The target is phage antitermination protein Q from Moraxella.

Target sequence: MNEYKEWGKWVRHDPDRLSAKSSWGLVMRNNVPMGYDNYRMTDERGCQIDAAVASLASYSKVCAHVFVMTYVYGWSRDKIAKEYMTELMYQNTGRKATRFDVKDRLLVAEGYVAGITNIC

Starting nanobody, numbered sequentially along the chain: QVKLQQSGGGLVQPGGSLRLSCAASESDYVINPMGWYRQAPGNQRELVATITDEGIPNYADSVKGRFTISRDNAKNTVYLQMNNLEPGDTAVYYCNLIVLTPDLKVEPYWGQGTQVTVSS

The two are predicted to dock like this:
Amino acid sequence: MNEYKEWGKWVRHDPDRLSAKSSWGLVMRNNVPMGYDNYRMTDERGCQIDAAVASLASYSKVCAHVFVMTYVYGWSRDKIAKEYMTELMYQNTGRKATRFDVKDRLLVAEGYVAGITNIC
Amino acid sequence: QVKLQQSGGGLVQPGGSLRLSCAASESDYVINPMGWYRQAPGNQRELVATITDEGIPNYADSVKGRFTISRDNAKNTVYLQMNNLEPGDTAVYYCNLIVLTPDLKVEPYWGQGTQVTVSS
């Protein structure tokens, strides 16, 4: 069971669960697609993941955005590449983004969030 | 609404130095990178340098070792220090940033341009 998919469902039940202390946080919260799927996530664990994502945004807004778009919005890697990352990649590299560029950012985001929240 | 205000530039002799500045009115909507581009007459606009929020720079090969990009997060300002200028550096220099709009659209914003002329 992917814990981050369960976190996404937890946020979709109540978009206020996604932190919005900054303008980027408010943009992301205001676009959460509300849903009522059953989820397995305590409020305590959900808040820990939210706090880690907010911390990630201070390090890399792009990685935090990709994480939210993947797990809260349910966007495919191809959709994120086409609609979010292509302009960024073109500025830096002269090429369009692919799903592999998104995968790289998602792996960084997952490692960051796990590193902060994975204390047993 | 992000606005960019550029300053600096001008006429210098070969071997001279200039410092360009670009101030952004709001940084919360900006997603990395902030950067500098240049365009000489008859040429396409080309990347000069980018810098992440964490201060990680990237340079075009033609300027590596001579130009230094830096960022002051407190002032929402990016700088380009240009040393050992050559006639081939003559161009209009533009700062650029990418924003994520409230409707989740990724849009480039450009400064007004600053002329740099290197001639004896």

All structures and binding changes described here are computational predictions rather than experimental observations.

The first trial, Tyr29Asn, replaces a CDR1 ring that lies against target Ser23 and Val27. The variant is predicted to bind better and becomes the reference. Asn29 hydrogen-bonds to target Ser23, while binder Asp53 gains a salt bridge with target Lys61. A small polar side chain may suit the serine hydroxyl better, although the distant change could also contribute.

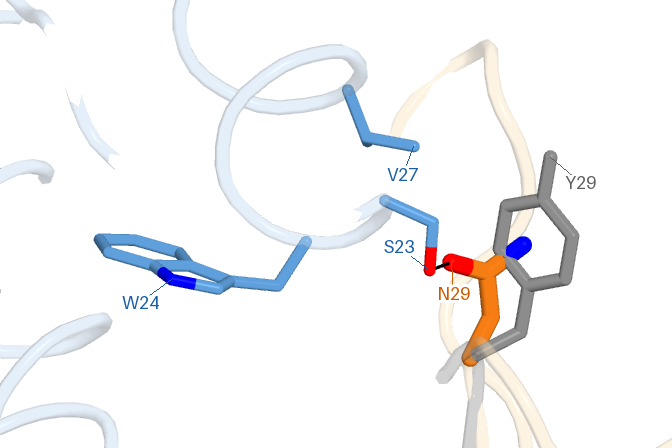
Tyr29Asn near target Ser23, Trp24 and Val27, with the old side chain gray, the new one orange and target residues blue. These views use one predicted model apiece and draw its polar contacts as dashes; a bond that most other predictions lack is treated as absent in the text.

Pro33Asp alters a CDR1 residue that has no stable target contact in the reference. The modelled interface deteriorates. Aspartate finds no lasting partner either, and the pose shifts: binder Ile31 leaves target Tyr84 and Leu88, and binder Val30 loses its backbone hydrogen bond to target Lys61. Removing proline may let the loop settle less favorably.

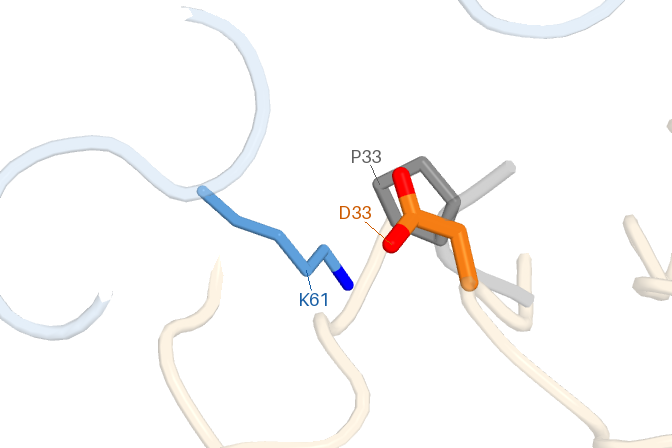
Pro33Asp near target Lys61, with the old binder superimposed on the new pose.

In CDR3, Pro108Arg replaces a proline resting against target Glu87. This is predicted to be strongly deleterious. No reliable binding arrangement emerges, so there are no contacts to explain why arginine fares badly near an acidic residue.

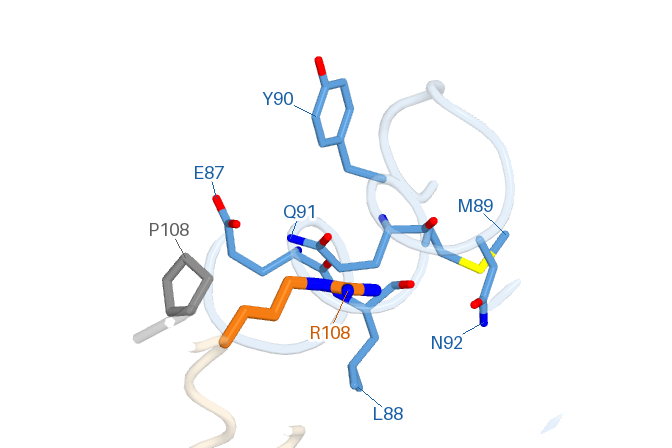
Pro108Arg beside target residues Glu87 to Asn92, with the variant superimposed on the earlier design's pose.

The next trial pairs Asp28Ser in CDR1 with Glu54Asp in CDR2. Asp28 lies against target Ser23, with a backbone hydrogen bond between them, whereas Glu54 only grazes target Ser58. By the model, the variant is much less likely to bind. Its placement is uncertain, and neither replacement can be singled out.

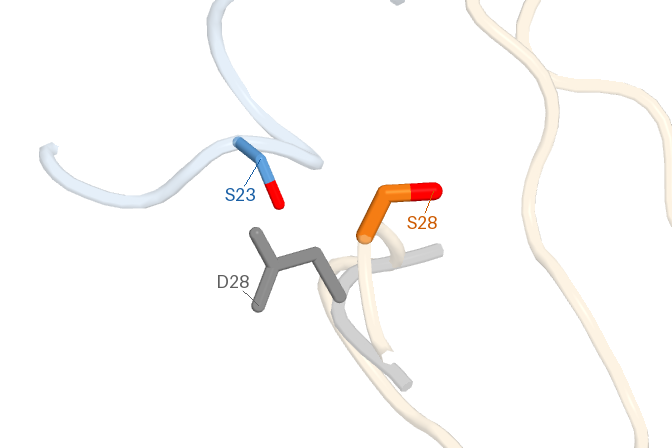
Asp28Ser near target Ser23, with the variant overlaid on the earlier design's pose.

Asn32Lys introduces a positive charge at a CDR1 position that scarcely reaches target Leu88. The variant is predicted to bind far worse. Again the model cannot place the nanobody with confidence; a charge near the nonpolar Leu88 and the positive Lys61 of the target is plausibly unfavorable.

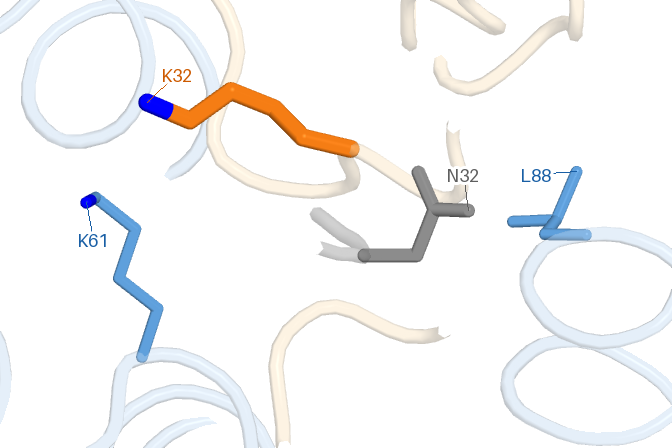
Asn32Lys near target Lys61 and Leu88.

Asn32Leu puts a branched hydrocarbon in place of the same asparagine, with its marginal contact to target Leu88. The modelled interface improves greatly, and this becomes the reference. Leu32 nestles against target Lys61, Tyr84 and Leu88, taking over the Tyr84 and Leu88 contacts from binder Ile31. Binder Val30 now leans on target Val27 and Lys61, and binder Pro33 on target Leu88. Burying a nonpolar side chain against this largely hydrophobic patch probably accounts for the gain.

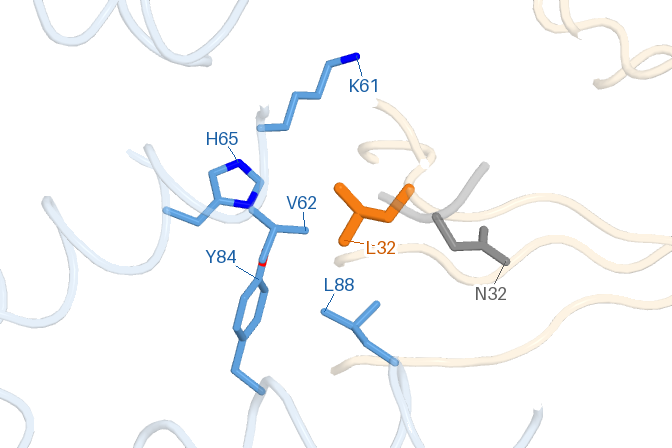
Asn32Leu among target Lys61, Val62, His65, Tyr84 and Leu88.

Ile98Asn changes a CDR3 side chain seated against target Glu87, Leu88 and Gln91. The replacement is predicted to destabilize the complex markedly. Asn98 hydrogen-bonds to target Gln91 but gives up the packing, and CDR1 loses contacts with target Val27 and Lys61. The polar bond apparently cannot compensate for the lost nonpolar surface.

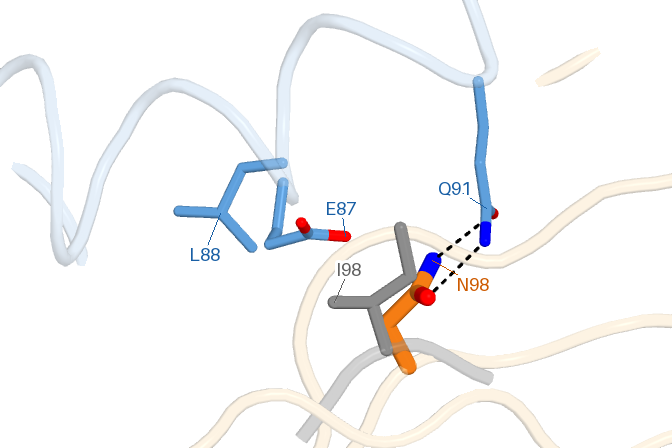
Ile98Asn beside target Glu87, Leu88 and Gln91.

Ile31Val shortens a CDR1 residue that now only brushes target Lys61. It is predicted to be neutral, and the reference keeps isoleucine. Valine is equally peripheral, so the missing carbon probably had little to do.

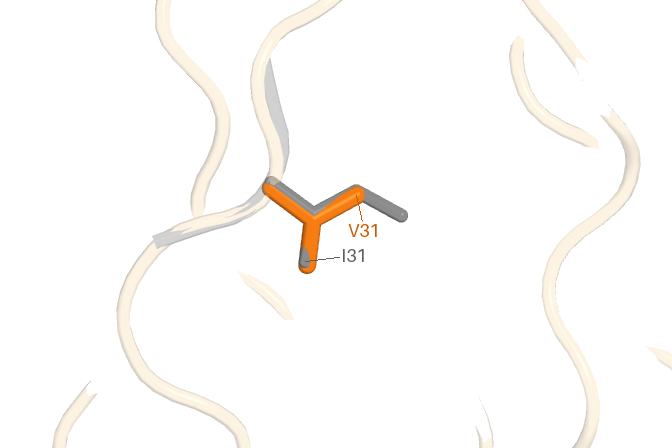
Ile31Val, with no target residue close enough to be drawn.

Pro33Asp and Pro108Arg are then tried together, on the reference that now carries Leu32. Here Pro33 rests on target Leu88, and Pro108 lightly touches target Glu87 and Gln91. The pair is predicted to be beneficial, and both are carried forward. Asp33 keeps the Leu88 contact and hydrogen-bonds to target Asn92. Arg108 lies along target Glu87, forms a salt bridge with it and hydrogen-bonds to target Gln91. Each replacement was unfavorable alone on the earlier reference. Leu32 may now hold the nanobody where these polar groups can meet partners, but the replacements could also depend on each other, and their contributions cannot be separated.

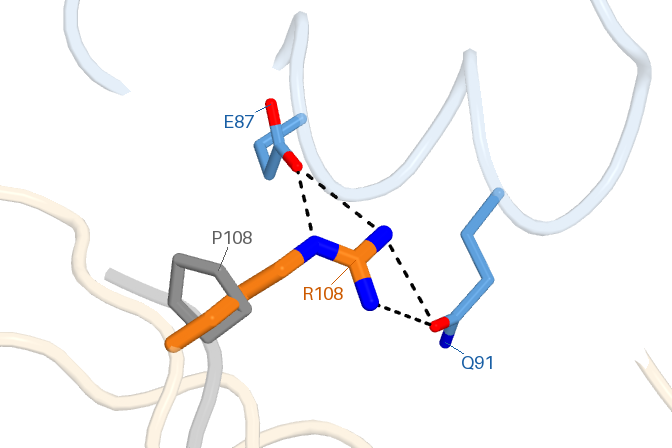
Pro108Arg beside target Glu87 and Gln91.

Glu54Leu is combined with Pro102Thr in CDR3. Glu54 touches and hydrogen-bonds to target Ser60, while the backbone of Pro102 hydrogen-bonds to target Asn31. This variant is predicted to bind worse. Thr102 preserves the backbone bond, and Leu54 lies against target Tyr59 and Ser60 without hydrogen bonding. Binder Asp53 also loses its salt bridge to target Lys61. Weaker polar pairing in CDR2 is a possible cause, as is a more flexible CDR3.

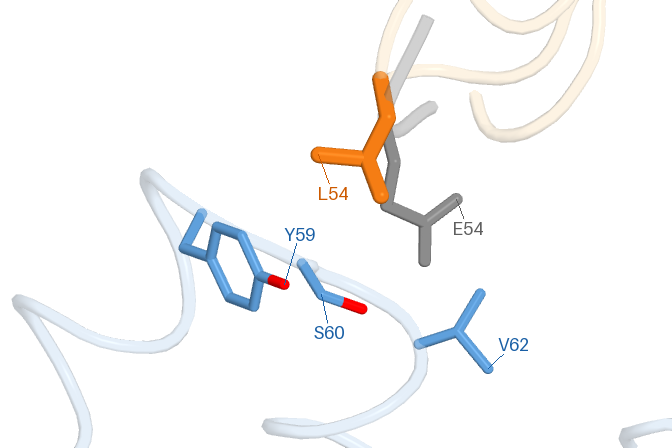
Glu54Leu near target Tyr59, Ser60 and Val62.

Arg108Glu reverses the charge of the residue that pairs with target Glu87 and hydrogen-bonds to target Gln91. The model finds binding less likely. Glu108 hardly reaches Gln91, and binder Ile98 loses contact with target Glu87. Exchanging a salt bridge for neighboring negative charges is the likely cost.

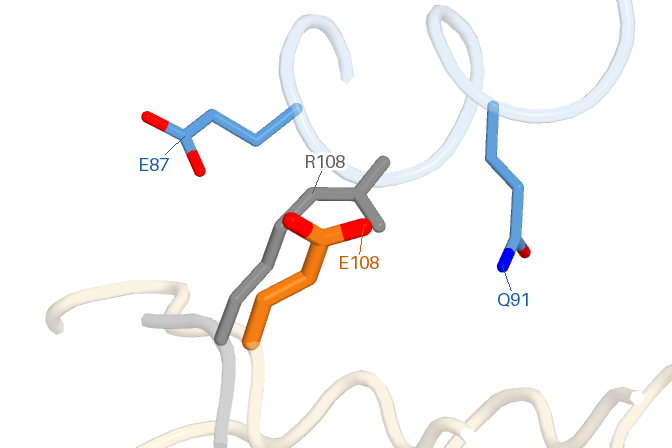
Arg108Glu near target Glu87 and Gln91.

Val106Tyr and Arg108Lys both lie in CDR3, where Val106 sits against target Tyr84 and Glu87, and Arg108 bonds to target Glu87 and Gln91. Together they are predicted to be highly deleterious. Tyr106 adds contact with target Leu88 and a hydrogen bond to the backbone of target Tyr84, but Lys108 only skims Glu87, and binder Leu32 loses Tyr84. The ring may crowd the hydrophobic patch, or lysine may lack arginine's reach and hydrogen-bonding capacity; the trial cannot distinguish these.

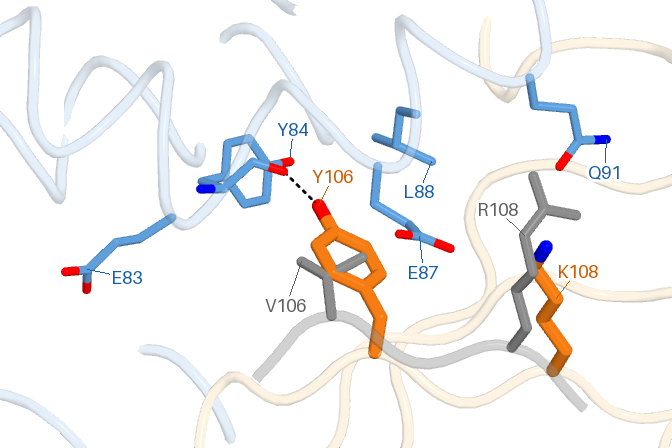
Val106Tyr and Arg108Lys beside target Glu83, Tyr84, Glu87, Leu88 and Gln91.

In CDR1, Asp28Gly accompanies Leu32Phe. Asp28 is by now only in slight contact with target Val27, and Leu32 rests on target Tyr84 and Leu88. The modelled interface deteriorates sharply. Gly28 remains marginal, while Phe32 extends to target Lys61 and His65 as well. However, binder Val30 loses target His65, and binder Asp33 loses target Leu88 and Asn92. The larger ring may displace its neighbors, though glycine could also loosen the loop.

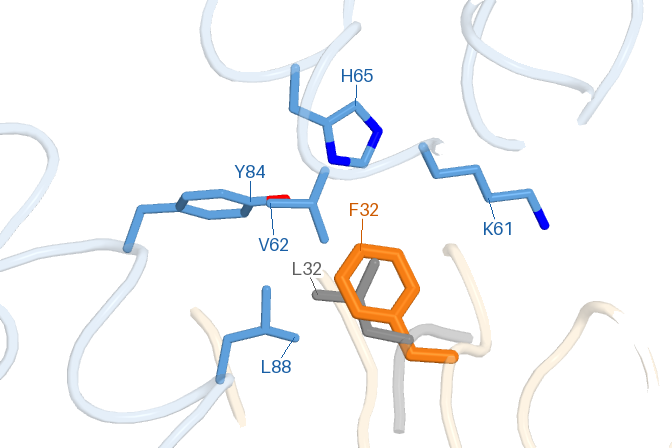
Leu32Phe among target Lys61, Val62, His65, Tyr84 and Leu88.

Thr50Asn changes a CDR2 residue that lies against target Gln91 and hydrogen-bonds to target Asn92. Predicted binding is essentially unchanged, so threonine stays. Asn50 preserves these interactions and also hydrogen-bonds to Gln91, suggesting that either small polar side chain suits these amides.

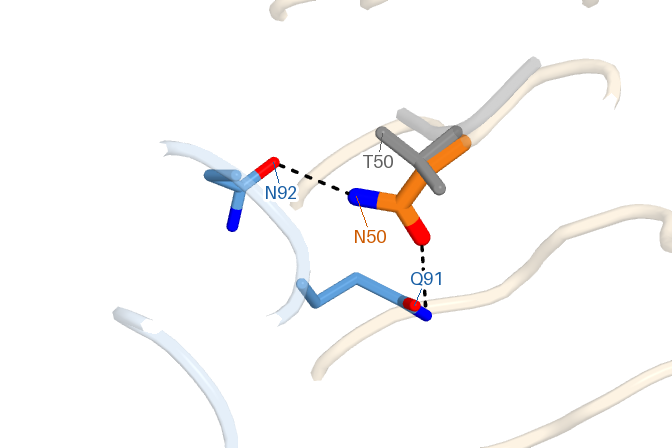
Thr50Asn beside target Gln91 and Asn92.

Asp53Gly removes a CDR2 side chain that engages target Lys61 through packing, a salt bridge and a hydrogen bond to its backbone. This is predicted to destabilize the complex. Gly53 has no persistent contact, and binder Val30 slips away from target His65. The aspartate probably helps secure this side of the interface.

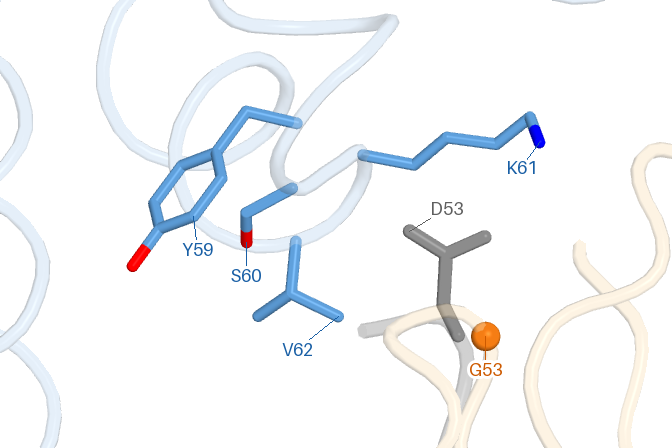
Asp53Gly near target Tyr59, Ser60, Lys61 and Val62.

Asn29Ile is tried with Leu32Trp. Asn29 now only grazes target Ser23, whereas Leu32 lies against target Tyr84 and Leu88. The variant is predicted to bind much worse. It yields no dependable pose. Tryptophan may be too bulky, consistent with the phenylalanine variant, but neither aromatic residue is tested alone.

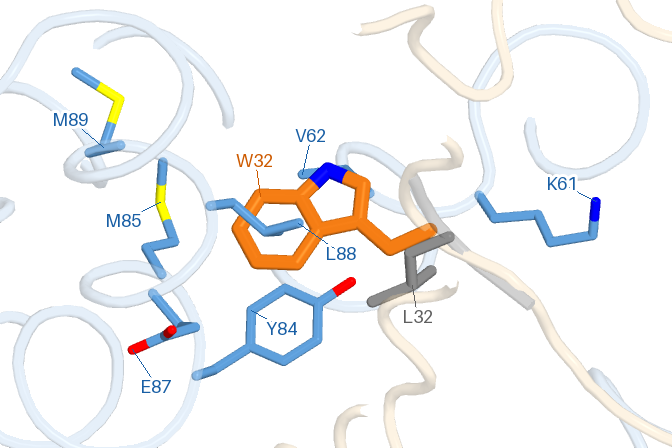
Leu32Trp near target Lys61, Val62, Tyr84, Met85, Glu87, Leu88 and Met89, with the variant overlaid on the earlier design's pose.

The best design overall carries Tyr29Asn, Asn32Leu, Pro33Asp and Pro108Arg. It has a confidently modelled interface and is predicted to bind far better than the starting nanobody.

Its sequence is: QVKLQQSGGGLVQPGGSLRLSCAASESDNVILDMGWYRQAPGNQRELVATITDEGIPNYADSVKGRFTISRDNAKNTVYLQMNNLEPGDTAVYYCNLIVLTPDLKVERYWGQGTQVTVSS

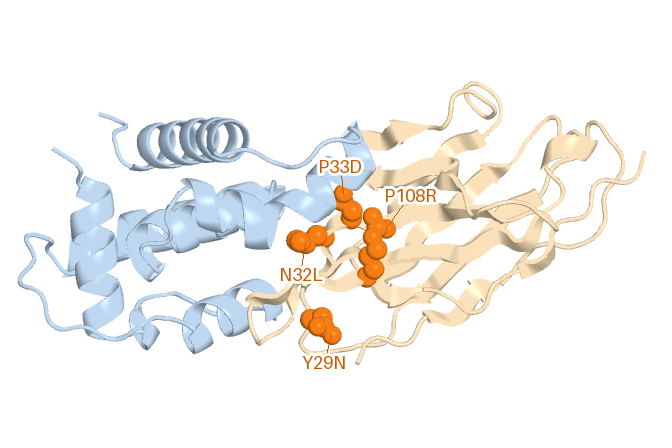
The whole final complex, with the target pale blue, the binder pale orange and side chains that differ from the start as orange spheres.

For this target, the predictions favor medium-sized aliphatic side chains over the helical patch around Tyr84 and Leu88, above all leucine at binder position 32 and isoleucine at 98. Binder Leu100 and Val106 also cover target Tyr84, binder Val30 meets target Trp24, Val27, Lys61 and His65, and binder Leu104 meets target Asn31, Tyr73 and Trp75, although none of these is varied alone.

Around that core, the predictions favor matched polar groups: aspartate at binder position 53 for target Lys61, threonine or asparagine at 50 for target Gln91 and Asn92, and arginine at 108 for target Glu87. That arginine is favored only alongside binder Leu32 and Asp33, the latter bonding to target Asn92. Asparagine is preferred to tyrosine at binder position 29, while position 31 accepts isoleucine or valine. The model disfavors lysine at 32, asparagine at 98, glutamate at 108 and loss of the side chain at 53. Aromatic bulk at 32 or 106 also appears best avoided, though that evidence comes only from paired replacements.